# Minibinder variants against a Catenovulum agarivorans response regulator

The target was the response regulator receiver protein from Catenovulum agarivorans.

Target sequence: MNILLVDDNASVRGVLAQALETHGYQVTTADNGLAGLNAAKNGCYDFIVTDYKMPIIDGVKLIENITTDLKFPKSKVLLLTTEVSDKAKFIFEKLKINWLAKPVEAAQLLKQLPQVPTPQIA

Starting binder sequence: SKKARIKQAYDMISGFFQWKYNILNEASKYNPKAKAKAREYKKLKKKTMKELKKAMDSGKLSLKEYQDLGADAVDNLDKIYNKGMEILKDAQ

The predicted pose of the binder on its target:
């Protein structure tokens, strides 16, 4: 189960990546929207998690490019956002973007992801 | 550094525009109206990249100002891209 995690905050990105890896996901990280788009273009992912507020290409623009040009399904994309105003929520609903409010706990994130097969313990 | 981060932004924007152009150009090659949009995209891309390089080389912008300039450039080029793709979708 391959996850692309895009977040420009190194601490948040590191904590989330570690939590996902601990639960059996393989995680690729990107630290900005352009890097996230390049990773999505050059790799295959089962789910994409992205921050909203990023310079140049924000999370909404990233999702639009990935879902239209790379045909990645919106059902496998999750936006993490501190911005939860009625205006922002209207945009997310209109664009059918799944989202969670930051700060996000690992348990909340895991509920949104495809299940990982039961780990084999040697 | 600020200079290195601006250069990174410039290079990534350049790569993004080339990728979008390649998609539109290939998709539009048998549709004259959409091909016109691919030519429009290429022309604006060339002009925009010259402006972004000039802004980068000037040293006059903060990192945030340069990033905002890049975001506007991405939005402008995307308008042409989306019109080209709409023409192609309508032709199906």
């Amino acid at each position: 189960m391959n996850i692309l995690l895009v977040d420009d905050n190194a601490s948040v990105r590191g904590v989330l990546a570690q939590a996902l890896e601990t639960h059996g996901y393989q995680v690729t990280t990107a630290d900005n929207g352009l890097a996230g788009l390049n990773a999505a273009k050059n790799g295959c992912y089962d789910f994409i998690v992205t921050d909203y507020k990023m310079p140049i290409i924000d999370g909404v623009k990233l999702i639009e490019n990935i879902t239209t040009d790379l045909k990645f399904p919106k059902s496998k994309v999750l936006l993490l956002t501190t911005e939860v105003s009625d205006k922002a929520k209207f945009i997310f609903e209109k664009l059918k973007i799944n989202w969670l409010a930051k700060p996000v706990e690992a348990a909340q994130l895991l509920k949104q992801l495809p299940q990982v097969p039961t780990p084999q313990i040697a | 550094s600020k200079k290195a981060r601006i250069k990174q932004a410039y290079d990534m924007i350049s790569g993004f525009f080339q990728w979008k152009y390649n998609i539109l150009n290939e998709a539009s090659k048998y549709n004259p109206k959409a091909k016109a949009k691919a030519r429009e995209y290429k022309k604006l891309k060339k002009k925009t990249m010259k402006e972004l390089k000039k802004a980068m080389d000037s040293g006059k912008l903060s990192l945030k100002e340069y990033q905002d300039l890049g975001a506007d450039a991405v939005d402008n080029l995307d308008k042409i891209y989306n019109k080209g793709m709409e023409i192609l979708k309508d032709a199906q």

All structures here were computed rather than measured, so every effect on binding is a prediction.

## 1. Q8M

Q8, in the binder's first helix, had no steady contact with the target. Modeling suggested that the binder retained its affinity upon Q8M. Methionine found no partner either, which probably explains the indifference, although binder W19 picked up a contact with target N65. The starting design remained the running best.

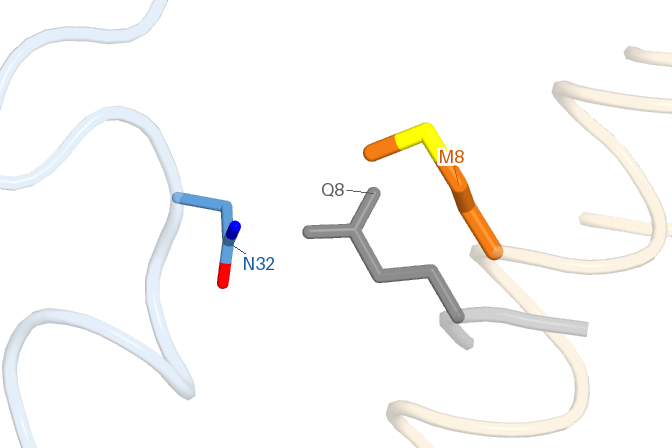
Q8M is shown near target N32, with the old side chain gray, the new one orange and target residues blue, as in all the close-ups. The close-ups each come from a single predicted structure, whose polar contacts are dashed; the text follows the consensus of the predictions, so the two can differ.

## 2. D75Y

D75, in the binder's third helix, formed a salt bridge with target K61. With D75Y, the modeled complex seemed just as tightly bound. The tyrosine made no steady contact, but binder D78 also paired with K61 and may have made the lost bridge dispensable. The substitution was not kept.

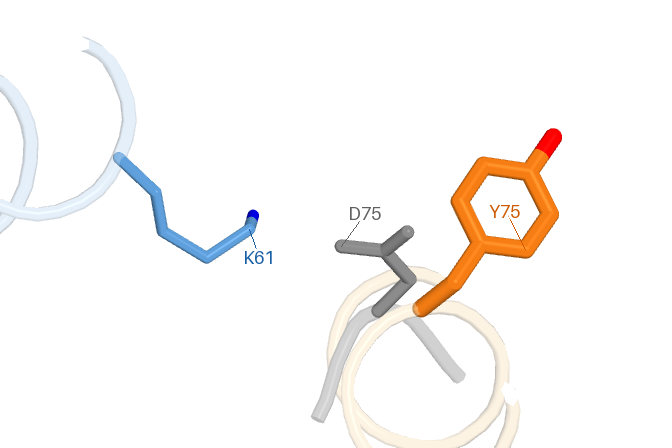
D75Y is shown with target K61.

## 3. F16L

F16, in the first helix, rested against the target's L37, I57 and N65. The F16L substitution compromised predicted affinity. Leucine held on to I57 alone. Nearby, binder M12 left target A35 for N32, I56 and I57, while binder Q67 and A71 lost touch with I56. The smaller side chain probably could not span the surface that the ring had covered, and F16 stayed.

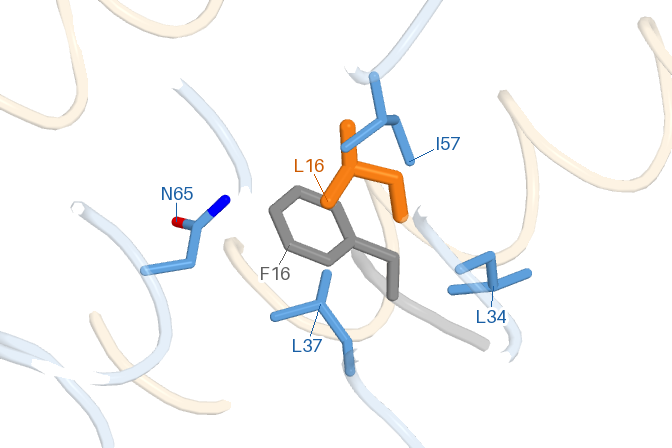
F16L is shown with target L34, L37, I57 and N65.

## 4. A71Y

A71, in the third helix, sat against I56 in a target loop. A71Y did not move predicted binding. The tyrosine still touched I56 and added hydrogen bonds to the target backbone at M54 and I56. Contacts shifted elsewhere too: binder F16 reached target K61, but binder W19 lost target K41. Gains and losses may have canceled, and the alanine was retained.

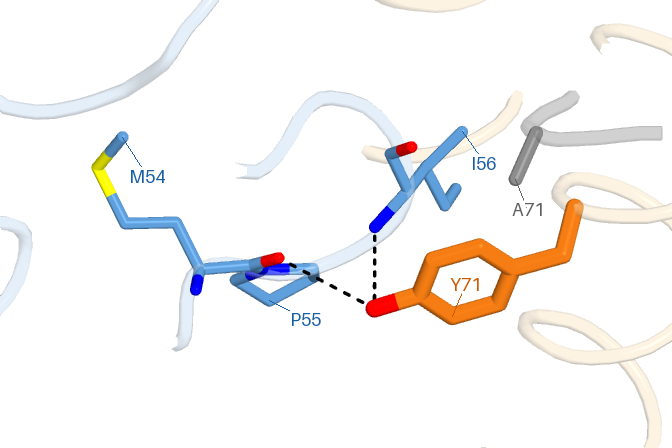
A71Y is shown with target M54, P55 and I56.

## 5. K20L

K20, in the first helix, made a hydrogen bond to target N65 and a salt bridge with target D69. The K20L variant was predicted to perform like the running best. Leucine only grazed those two residues, while binder M12 traded target A35 for N32, I56 and I57. The lysine's polar bonds may have been worth little after the cost of shedding water, or the repacking may have compensated. K20 stayed.

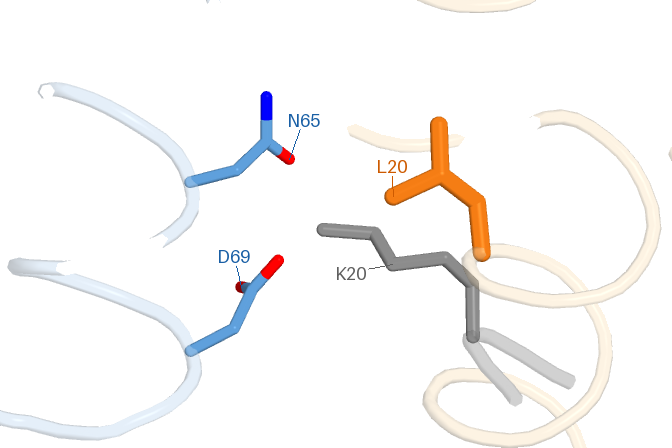
K20L is shown with target N65 and D69.

## 6. Q8K

This variant put lysine in place of the binder's unengaged Q8. Modeling suggested that the binder gained affinity for the target. K8 formed a salt bridge with D31 in a target loop. Binder M12 moved from target A35 to N32, binder W19 gained target N65, and binder A71 lost target I56. Since the similarly long but uncharged methionine had made no difference, the positive charge was the likely cause. Q8K became the running best.

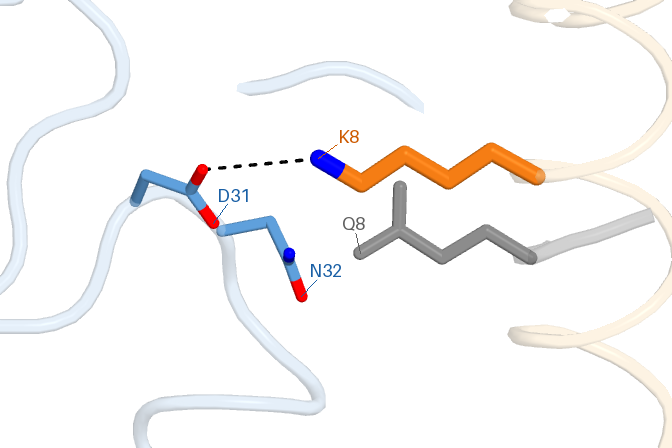
Q8K is shown with target D31 and N32.

## 7. M12Q

M12, one helical turn along from K8, now lay against the target's N32, L34 and I56. With M12Q, the modeled complex seemed more tightly bound. Glutamine kept those contacts, added target I57, and hydrogen-bonded to the target backbone at G33 and L34. It has roughly methionine's reach but ends in an amide, which plausibly suited a spot where hydrophobic side chains adjoin available backbone groups. M12Q was carried forward alongside Q8K.

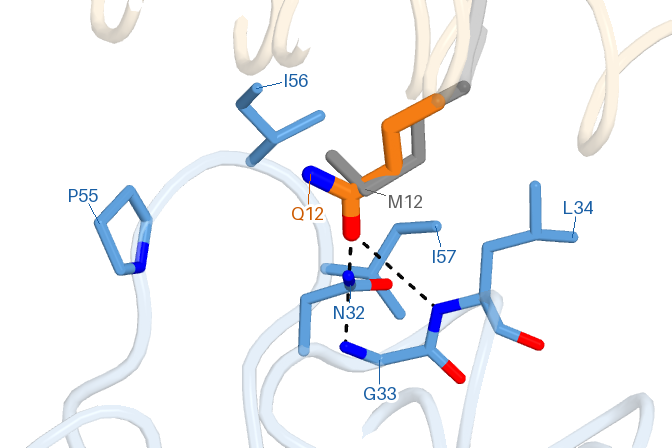
M12Q is shown with target N32, G33, L34, P55, I56 and I57.

## 8. S14Q

S14, in the binder's first helix, had no lasting contact with the target. The S14Q substitution left predicted affinity about where it was. The longer glutamine made no contact either, presumably because this position lay outside the binding face. It was not adopted.

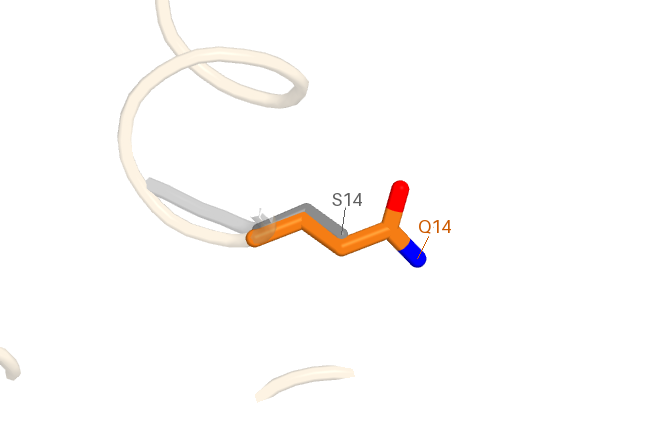
S14Q is shown with no target residue close enough to draw.

## 9. K8R/G15D/E26D

All three substitutions fell in the first helix, where K8 paired with target D31, G15 just brushed target L34, and E26 had no steady partner. K8R/G15D/E26D improved predicted binding.

R8 preserved the bridge to D31, and neither aspartate engaged the target. Binder F16 gained target L34 and binder V74 gained target I57, while binder Q12 gave up target N32 and both backbone hydrogen bonds. Better hydrophobic packing may have outweighed those losses, or replacing glycine may have steadied the helix, but no single substitution could be credited. All three entered the running best.

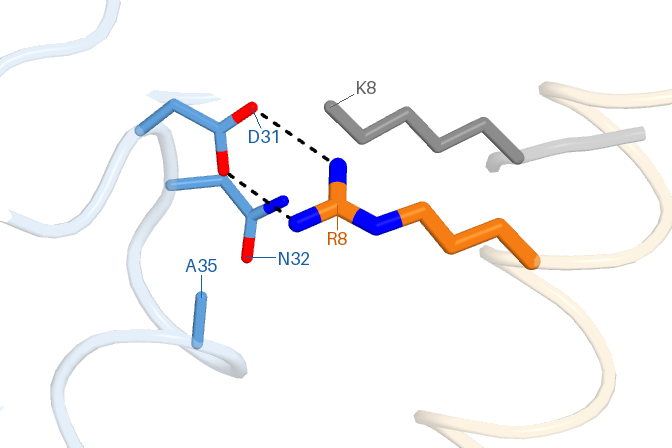
K8R is shown with target D31, N32 and A35.

## 10. D75Y

D75Y was made again in the updated binder, where D75 still paired with target K61. The variant was predicted to perform on a par with the running best. Once more the bridge disappeared and tyrosine found no steady partner, supporting the idea that binder D78 was sufficient for K61. D75 was retained.

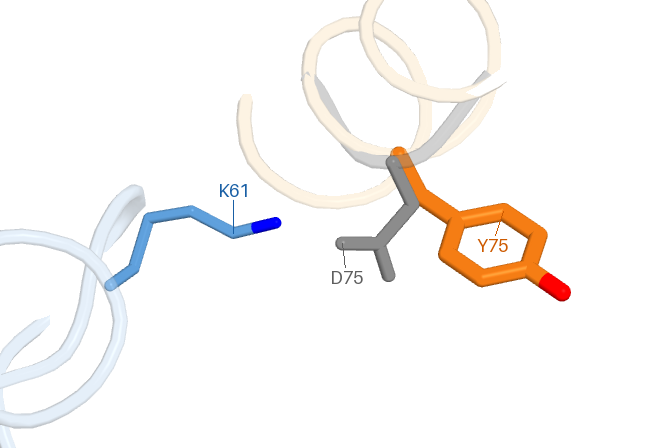
D75Y is shown in the updated binder with target K61.

## 11. Q12N

By this point, binder Q12 lay against target L34 alone. Modeling suggested that, upon Q12N, the binder lost a great deal of affinity. Asparagine still touched L34 and even added a hydrogen bond to target N38, so the contacts did not explain the drop. Asparagine is a poorer helix former and holds its amide closer to the backbone, perhaps awkwardly beside the nonpolar L34. Q12 stayed.

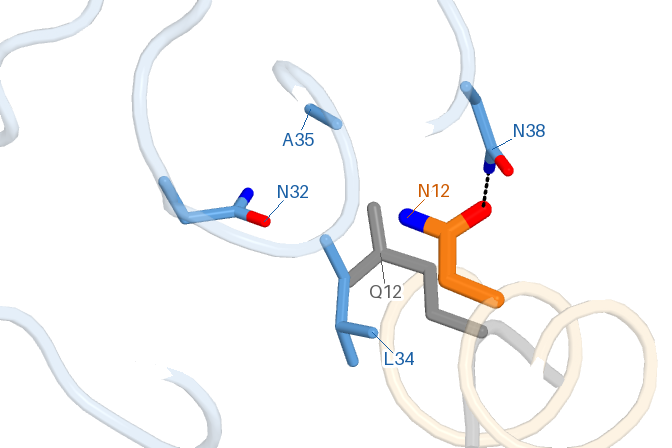
Q12N is shown with target N32, L34, A35 and N38.

## 12. W19F/K64E/Q67E

W19, in the first helix, lay across the target's L37, K41, D69 and L70. In the third helix, K64 had no steady partner and Q67 touched target P55 and I56. With W19F/K64E/Q67E, the modeled complex seemed more loosely bound.

F19 and E67 kept their predecessors' partners, E64 made no contact, and binder Q12 gained a hydrogen bond to target N32. Either the smaller ring or the added negative charge could have been responsible, and this variant could not separate them. None of the three was kept.

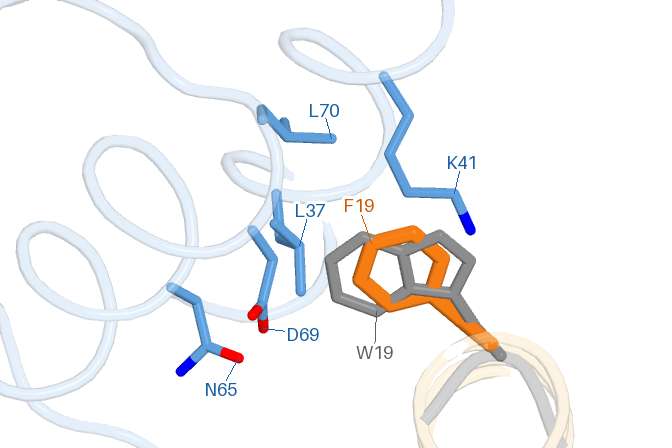
W19F is shown with target L37, K41, N65, D69 and L70.

## 13. Q12H/F16I/K20Y

These substitutions fell on successive turns of the first helix. Q12 touched target L34, F16 covered target L34, L37 and N65, and K20 bonded to target N65 and D69. Q12H/F16I/K20Y severely compromised predicted affinity. The binder could not be placed on the target with any confidence, so new contacts could not be read. Losing the ring at 16 was a reasonable suspect given F16L, but the other two changes may have mattered as well. The running best stood.

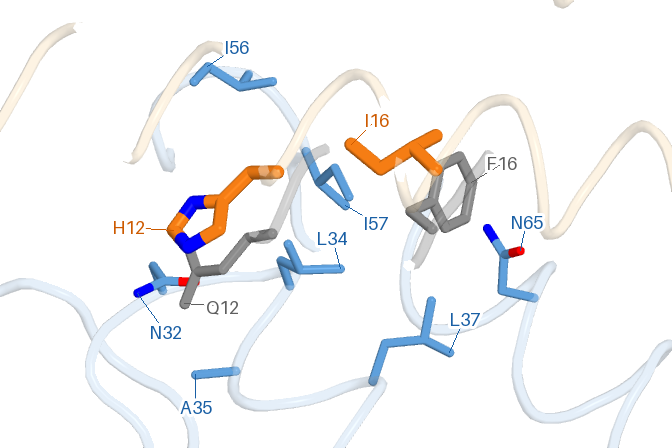
F16I and Q12H are shown with target N32, L34, A35, L37, I56, I57 and N65.

## 14. W19F

Here W19F was made alone, replacing the binder's indole that spanned target L37, K41, D69 and L70. It greatly impaired predicted binding. Phenylalanine touched the same four residues, and binder F16 gained target I57, so the identity of the partners gave no explanation. The larger indole probably covered the site more completely. W19F could thus have accounted for the loss in variant 12, although it was unclear why that combination suffered less. W19 stayed.

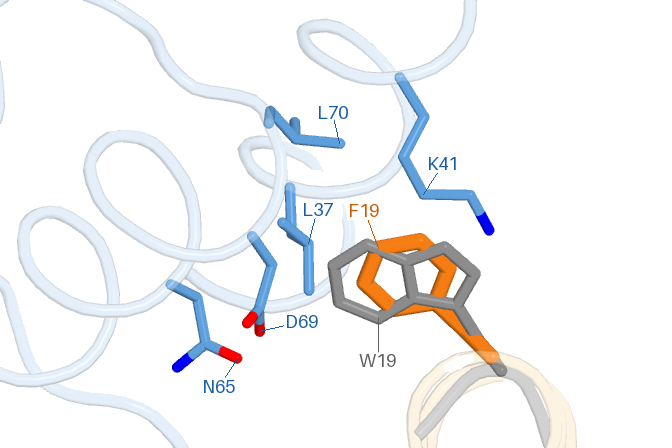
The single W19F substitution is shown with target L37, K41, N65, D69 and L70.

## 15. R8E/Y30N/Q67E

Binder R8 paired with target D31, Y30 sat in a binder loop without a steady partner, and Q67 touched target P55 and I56. The R8E/Y30N/Q67E variant was predicted to bind about as well as the running best.

E8 lost the bridge, N30 made no contact, and E67 kept both partners. However, binder R5, about one turn before position 8, now formed a salt bridge with D31. That handover may have cushioned the charge reversal, suggesting that a nearby cation mattered more than its exact position. The substitutions were not carried forward.

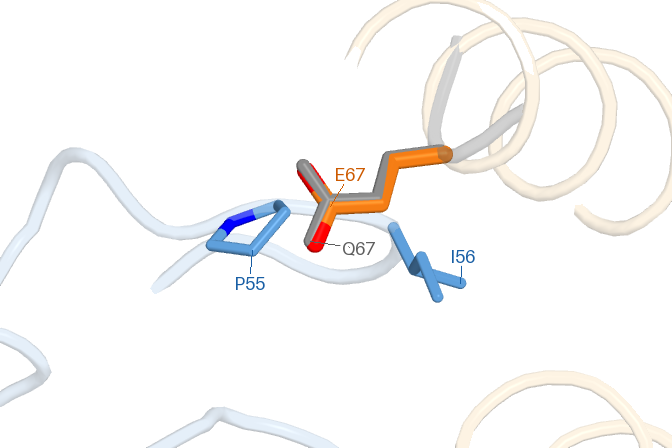
Q67E is shown with target P55 and I56.

## 16. Q12L

This variant put leucine in place of binder Q12, which lay against target L34. Modeling suggested that affinity was retained. Leucine made the same contact, so an amide was evidently not required in this background. Leucine is no longer than asparagine, which argued against short reach alone as the trouble with Q12N. Glutamine and leucine both favor helices and offer more aliphatic surface to L34, a likelier common thread. Q12 was kept.

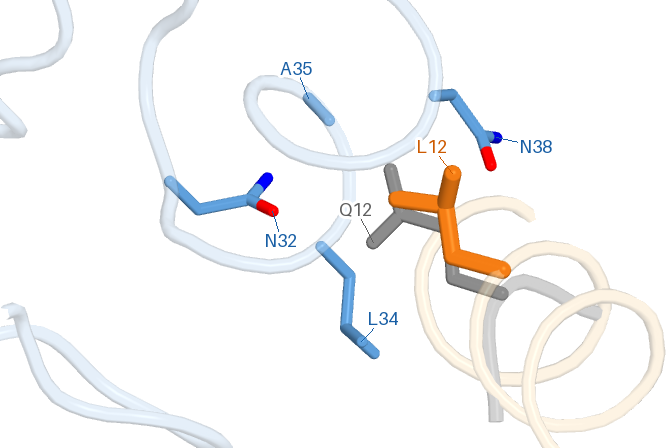
Q12L is shown with target N32, L34, A35 and N38.

## 17. F16V

Binder F16 bridged the target's L34, L37 and N65. With F16V, the modeled complex seemed far more loosely bound. Valine reached only L37. Binder I13 picked up target L34, but binder V74 lost target I57. As with leucine, a smaller side chain probably left this patch underfilled, and valine's β-branching may also have disfavored the helix. F16 stayed.

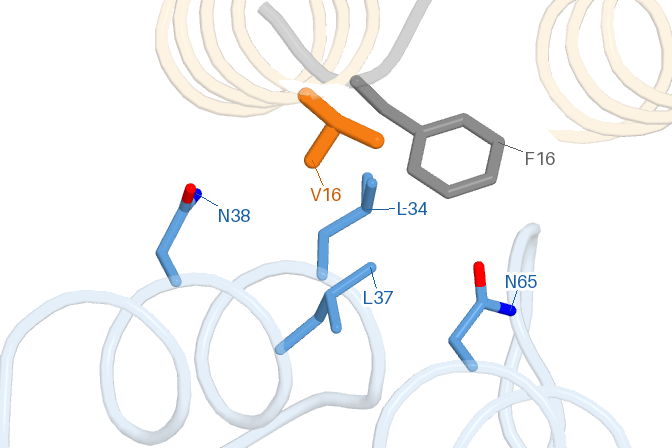
F16V is shown with target L34, L37, N38 and N65.

## What the predictions favor

The best design overall was variant 9, which differed from the start by Q8R/M12Q/G15D/E26D. It had a confidently modeled interface and was predicted to bind far better than the starting design.

Final binder sequence: SKKARIKRAYDQISDFFQWKYNILNDASKYNPKAKAKAREYKKLKKKTMKELKKAMDSGKLSLKEYQDLGADAVDNLDKIYNKGMEILKDAQ

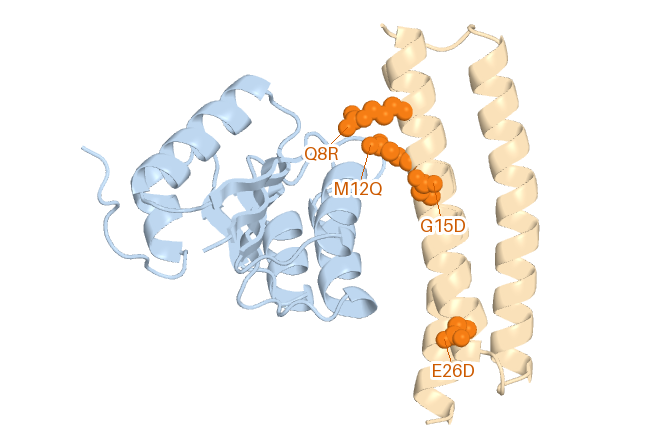
The whole final complex is shown with the target pale blue, the binder pale orange and the side chains that differ from the start as orange spheres.

The predictions favored two large aromatics on the binder's first helix: phenylalanine at 16 over target L34, L37 and N65, and tryptophan at 19 over target L37, K41, D69 and L70. They also favored a cation for target D31, supplied by lysine or arginine at 8 or possibly by R5. At position 12, glutamine or leucine suited target L34.

Around this core, binder I13, Q67, A71 and V74 met the target's P55–I57 loop, D75 and D78 paired with target K61, and K20, I23 and Y81 met target D69. Single substitutions at 20, 71 and 75 were tolerated without predicted benefit, while 13, 23, 74, 78 and 81 went untested.

The changes to avoid, according to the predictions, were smaller side chains at 16 or 19 and asparagine at 12. An added hydrogen bond did not by itself signal tighter predicted binding, and keeping the same partners did not make a smaller ring safe.